# Substitutions in a minibinder against a ferritin-like diiron domain-containing protein

The binder covers a helical face and an adjoining loop of its target, a ferritin-like diiron domain-containing protein. This surface combines small and aliphatic side chains with several glutamates and a few aromatic rings.

Target sequence: MNNDMEGAGAINTLPELLAHALAMETEAAERYGELADQMESHRKAGVAAIFRRLEKAEKEHLGDLAEMCSKVELPHIAPWDFKWNHSESPEAIDFTKVHYQLSVREAILLAFEHERKAAEFYAGIALTTTDTEVQKLARQFAAEEQQHIGWLEAWLAECGPGDALATEDPDPPLCQE

Starting binder, 72 residues: SEREREYERHLDRYVRARQEYIAGLVEVKRLRREGKMTAEEQARREAELWEKYQEKRRTAKRLADELKQPPQ

Predicted structure:
Amino acid sequence: MNNDMEGAGAINTLPELLAHALAMETEAAERYGELADQMESHRKAGVAAIFRRLEKAEKEHLGDLAEMCSKVELPHIAPWDFKWNHSESPEAIDFTKVHYQLSVREAILLAFEHERKAAEFYAGIALTTTDTEVQKLARQFAAEEQQHIGWLEAWLAECGPGDALATEDPDPPLCQE
Amino acid sequence: SEREREYERHLDRYVRARQEYIAGLVEVKRLRREGKMTAEEQARREAELWEKYQEKRRTAKRLADELKQPPQ
């Protein structure tokens, strides 16, 4: 049985999965918060509300991850030692594309790209890991990112060619406490 | 190159600021679980940690972005 090629770069422990997840979800929360701030400053309240909803969801994921981490010892991972799919750092996405001219559709497509990459990262871990607990959690994390993609799709369908719905409701009904 | 090494140092500062935020968040969750912090105190501390992280991140990102500009 030959398997040395698959073992390199794999994530096979819970602490390592959690360290990567925390880094990725923190970056997601900060990115969505920046997008929301920019849309508010350009008086695009509807688009801003979408990103606020995503920011809130990512912060809730961070809280859940941090709770798991309070029960384990996280490894120290240098910035260049993270096992991203290819040398994607959390800063790889160019926020200069998020300028004042960004349309609602363009902003949502940026969010789709981010969520897709996150889902693919976790799904890849679930396919390659040798640890059953890591596999289960990576599948769960990938499914959560797919939920965000579903929200973006539903929001697009409701907005239609305008975005009048988004301008009416600054506190979208995400979920109850 | 020199510019590339300096860019990597700012990226490292960003990652360290994130790691400090995460460590603080983990500690707050631990204190809350141990009954040493109320839910209101937890929310306040988490917001403070996030804001401090954002200040450090914005600084590191600004400096790194200046290095992406062509040299004069």

The binder's first helix supplies most of the starting contacts, while its second lies near target Thr26, Glu30 and Glu34. Every structure and outcome here reflects a computed view of the interface rather than a laboratory measurement. Each variant is compared with its parent, the best design up to that point.

## 1. Q19E

For Q19E, the predicted outcome is a large gain of affinity. Gln19, on the binder's first helix, only grazes target His76 and Ile77. Glu19 rests against that histidine and hydrogen bonds to it and to the Ile77 backbone, suggesting that a carboxylate is the better acceptor for this loop. The substitution is carried forward.

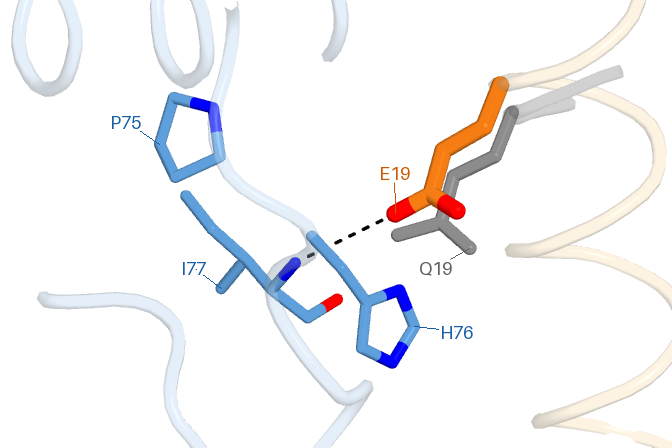
Q19E beside target Pro75, His76 and Ile77, with the old side chain gray, the new one orange and target residues blue. The close-ups each come from a single predicted structure, whose polar contacts are dashed; the text follows the consensus of the predictions, so the two can differ.

## 2. L11F

What L11F produces is much weaker predicted binding. Both side chains reach target Pro79 from the first helix, but with the ring present, binder Val15 loses that proline and binder Glu19 loses target His76. The extra bulk probably disturbs the fit along the loop. The parent is kept.

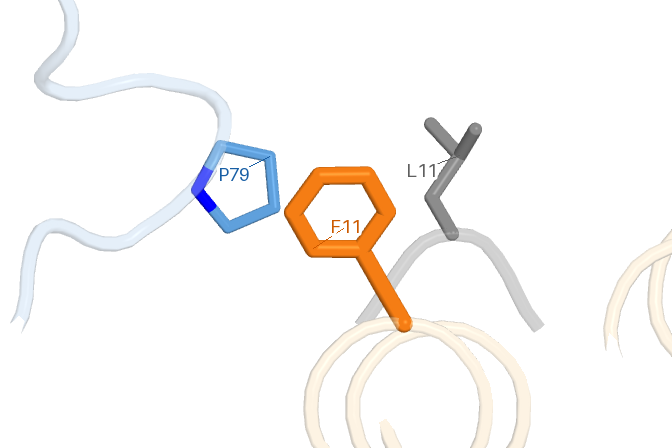
L11F beside target Pro79.

## 3. V15F and E20A

The V15F/E20A variant's modelled grip on the target is looser than the parent's. In the first helix, Val15 contacts target Pro79 and Phe82, whereas Phe15 keeps only the proline, and the binder shifts. Binder position 20 makes no stable contact in either form, so the ring is the likelier cause, though it is not tested alone. Neither substitution is retained.

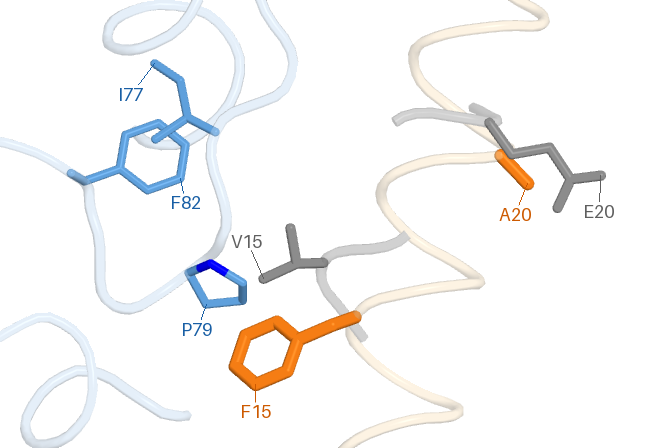
V15F and E20A with target Ile77, Pro79 and Phe82.

## 4. D12L and Q54K

With D12L and Q54K, the binder is expected to bind much less tightly. First-helix Asp12 lightly brushes target His76 and Pro79, while Leu12 finds no lasting partner. On the second helix, Lys54 meets target Glu30 more fully than glutamine does. However, the binder moves, and its Leu11 and Val15 leave target Pro79. Either substitution could be responsible, and the parent stands.

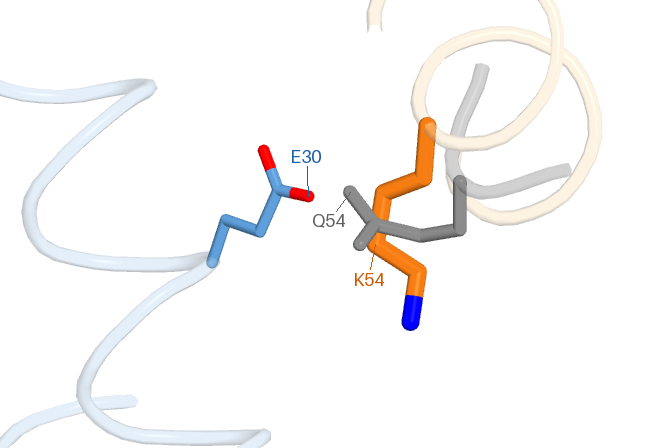
Q54K beside target Glu30.

## 5. R18W and K29L

For R18W with K29L, the prediction is a large loss of affinity. In the parent's first helix, Arg18 lies against target Ala23 and Thr26, and Lys29 against target Gly63, Ala66 and Glu67. The variant cannot be placed reliably, so its contacts offer no explanation, although flexible cations may suit this acidic face better than hydrophobic groups. Both substitutions are dropped.

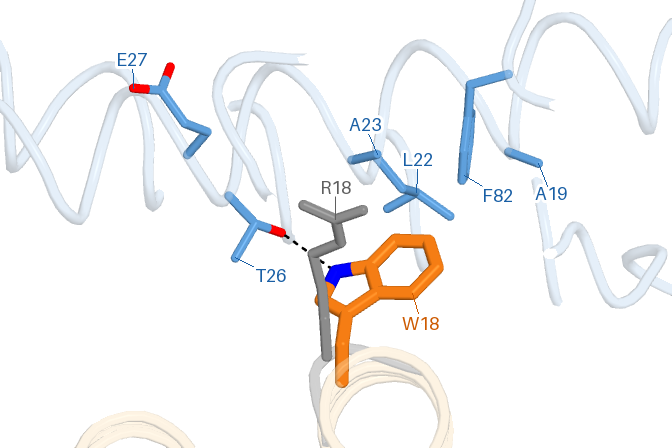
R18W near target Leu22, Ala23, Thr26, Glu27 and Phe82.

## 6. L25I and R57K

Together, L25I and R57K produce weaker computed binding. First-helix Leu25 spans target Leu62 and Ala66, but isoleucine reaches only the alanine. Second-helix Arg57 forms salt bridges with target Glu30 and Glu34, whereas lysine pairs with target Glu27 and Glu30. Both changes preserve chemical class, which suggests that shape matters at one or both sites. The parent is unchanged.

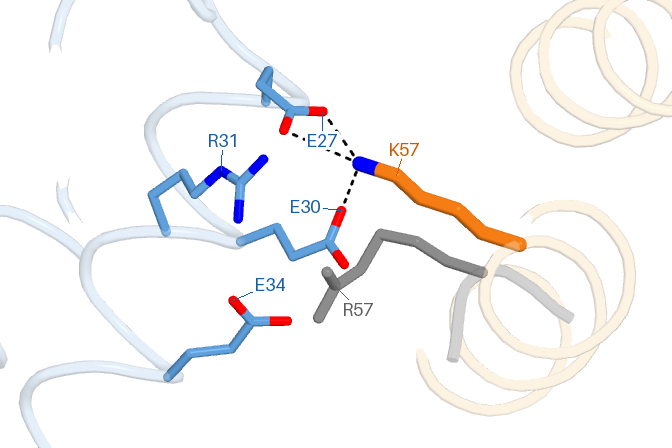
R57K among target Glu27, Glu30, Arg31 and Glu34.

## 7. E8D and Y53H

The E8D/Y53H variant's predicted grip is tighter than before. First-helix Asp8 keeps the glutamate's contact with target Trp80. Second-helix His53, like tyrosine, touches target Thr26 and hydrogen bonds to target Glu30, but no longer packs against the latter. Binder Asp12 and Val15 now engage target His76, while Glu19 gives up its backbone hydrogen bond. The shorter side chains may let the binder settle better, but neither can be credited alone. Both are carried forward.

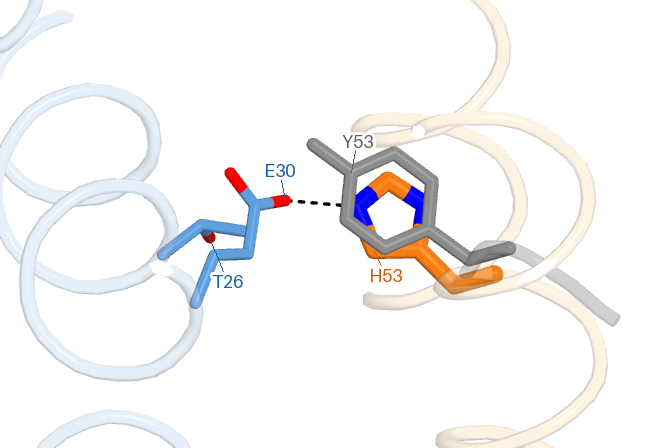
Y53H beside target Thr26 and Glu30.

## 8. V15F and H53Y

With V15F and H53Y, binding is expected to be far weaker. Binder Val15 contacts target His76, Pro79 and Phe82, and phenylalanine again keeps only the proline. Binder Tyr53 recovers its packing against target Glu30, but binder Asp8, Leu11 and Asp12 lose loop contacts. Both Phe15 variants are consistent with a site too small for a ring. The parent is retained.

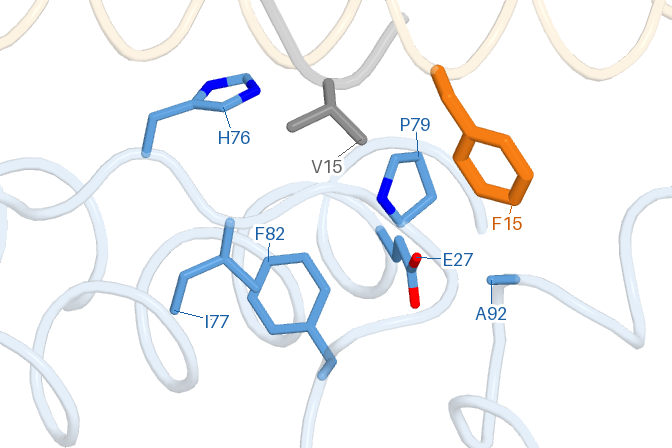
V15F near target His76, Ile77, Pro79 and Phe82.

## 9. D12N and E19Y

For D12N with E19Y, the computed outcome is a large drop in affinity. Binder Asp12 and Glu19 each hydrogen bond to target His76, and neither replacement does. Asn12 instead contacts target Trp80, while Tyr19 lies against target Leu74 and His76 and bonds to the Pro75 backbone. These contacts apparently cannot replace the carboxylates around the histidine. The variant is set aside.

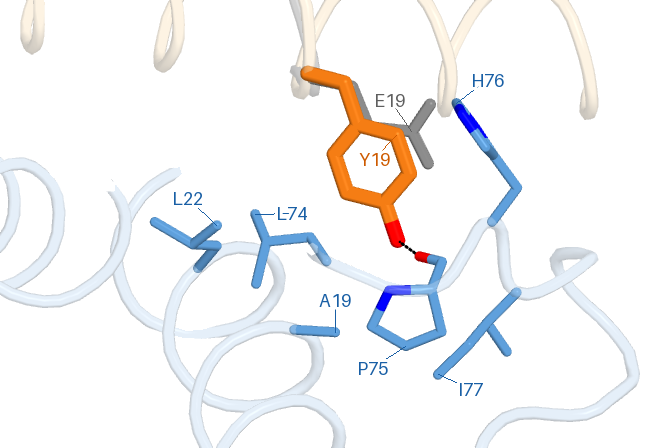
E19Y near target Leu74, Pro75, His76 and Ile77.

## 10. H53R and R57D

What H53R and R57D produce is much weaker modelled binding. Binder Arg53 hydrogen bonds to target Thr26 in place of Glu30. Binder Asp57 only skims that threonine, the salt bridges to target Glu30 and Glu34 disappear, and the binder is displaced. Repulsion between the aspartate and these glutamates plausibly contributes. The parent stays.

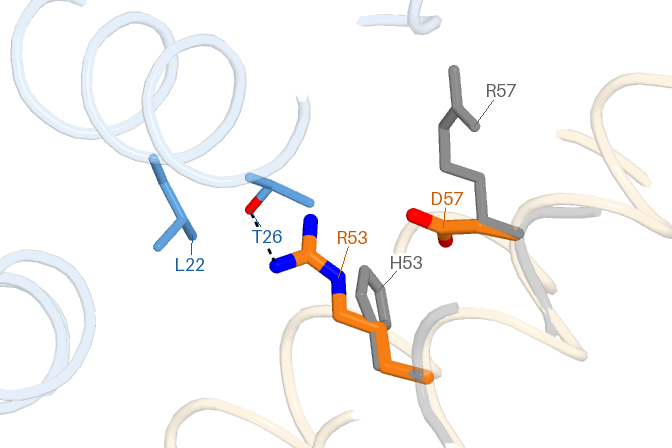
H53R and R57D near target Leu22 and Thr26, with the old binder superimposed on the new pose.

## 11. V15D and R57F

The V15D/R57F variant's grip is predicted to be far looser. Binder Asp15 holds target Pro79 but loses His76 and Phe82, placing a charge in a largely nonpolar site. Binder Phe57 rests on target Glu30 and Arg31 but cannot form the arginine's salt bridges. Either mismatch could explain the result, and neither substitution is kept.

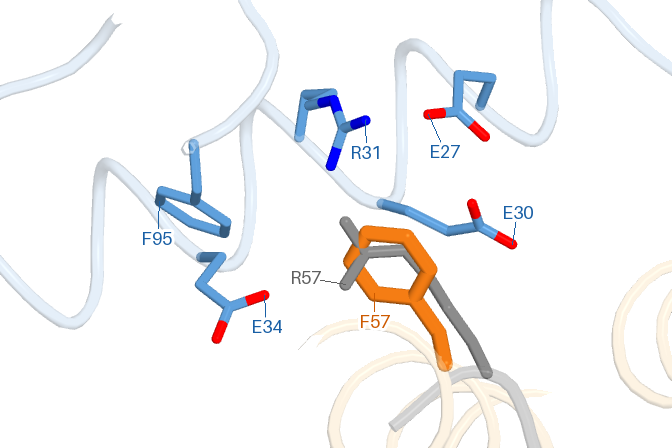
R57F near target Glu27, Glu30, Arg31, Glu34 and Phe95.

## 12. V26H and H53N

With V26H and H53N, the binder is expected to bind about as tightly as before. First-helix His26 keeps the valine's contacts with target Ala66 and Ser70, but not Cys69. Binder Asn53 loses the hydrogen bond to target Glu30 and scarcely reaches Thr26. New contacts elsewhere, including binder Ile22 with target Leu62, may compensate. The parent is not replaced.

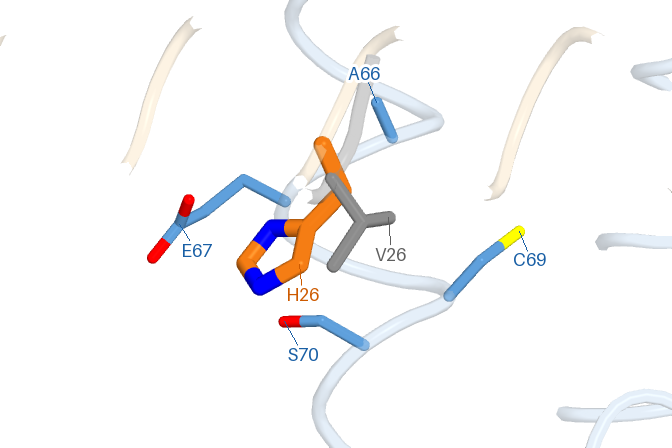
V26H beside target Ala66, Glu67, Cys69 and Ser70.

## 13. D12L and W50L

For D12L with W50L, the predicted outcome is a large loss of affinity. In the parent, Asp12 engages target His76 and Pro79, and second-helix Trp50 spreads across target Thr26, Ala29, Glu30 and Lys59. No dependable binding arrangement emerges for the variant. Leucine presumably reproduces neither the aspartate's hydrogen bond nor the indole's breadth, but the effects cannot be separated. The parent remains.

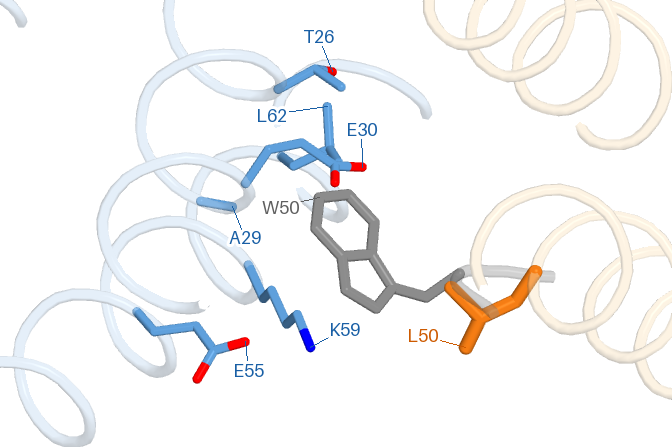
W50L near target Thr26, Ala29, Glu30 and Lys59.

## 14. E20A and H53L

The combination of E20A and H53L produces tighter predicted binding. Binder position 20 still has no stable target contact. Binder Leu53 lacks the histidine's hydrogen bond and only brushes target Thr26 and Glu30, so direct contacts do not explain the gain. Neighbouring Gln54 now packs against and hydrogen bonds to target Glu30, and removing a negative charge may help near an acidic surface. Both substitutions are carried forward.

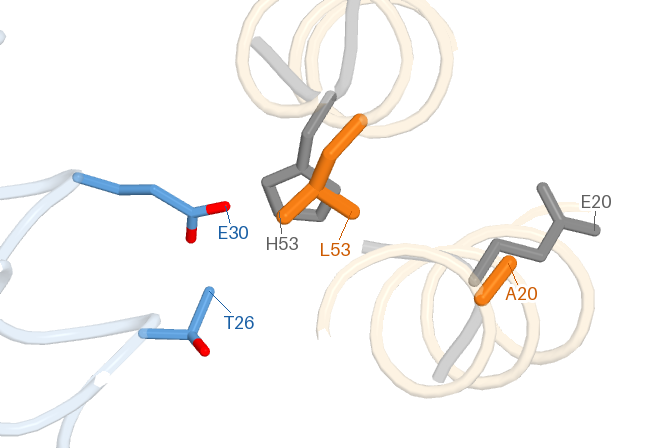
H53L and E20A with target Thr26 and Glu30.

## 15. L25R and Q54M

The L25R/Q54M variant's computed grip is looser than the parent's. Binder Arg25 trades leucine's packing against target Leu62 and Ala66 for a hydrogen bond to the backbone of target Lys59. Binder Met54 still touches target Glu30, without the glutamine's hydrogen bond. The binder shifts and its Asp8 and Asp12 lose loop contacts, possibly through either change. The parent is kept.

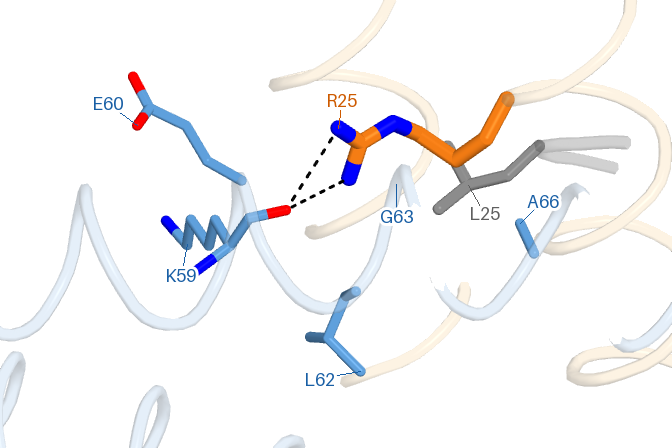
L25R near target Lys59, Leu62, Gly63 and Ala66.

## Final design and interface preferences

The best design is variant 14, which differs from the start by E8D, Q19E, E20A and Y53L. It is predicted to bind far more tightly than the start, and its interface is modelled with confidence.

Final sequence: SEREREYDRHLDRYVRAREAYIAGLVEVKRLRREGKMTAEEQARREAELWEKLQEKRRTAKRLADELKQPPQ

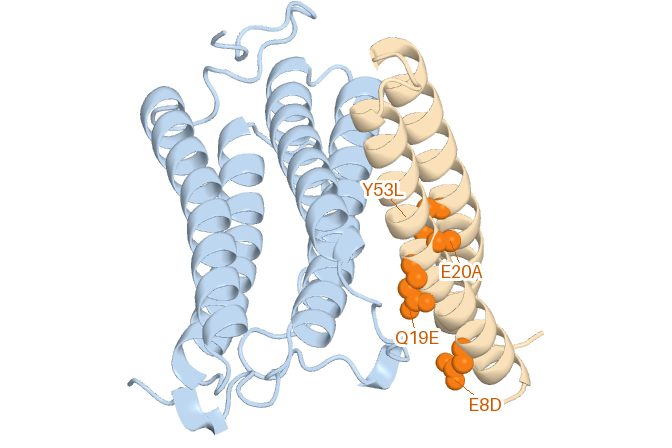
The whole final complex, with the target pale blue, the binder pale orange and side chains that differ from the start as orange spheres.

At the target's loop, the predictions favor carboxylates at binder positions 12 and 19 to hydrogen bond with target His76, although only Glu19 is tested alone. They also favor aliphatic residues, binder Leu11 and Val15, against target Pro79. Along the target's helices, binder Ile22, Leu25, Val26 and Trp50 provide nonpolar packing, flanked by the long cationic Arg18 and Lys29. Target Glu30 and Glu34 appear best served by binder Arg57, with Gln54 as an additional donor to Glu30. Binder position 53 need not hydrogen bond, and position 26 appears to tolerate histidine.

Mostly on the evidence of paired substitutions, the predictions favor avoiding phenylalanine at binder positions 11 and 15, charge at 15 or 25, a smaller residue at 50, replacement of Arg57, and removal of the carboxylates facing target His76.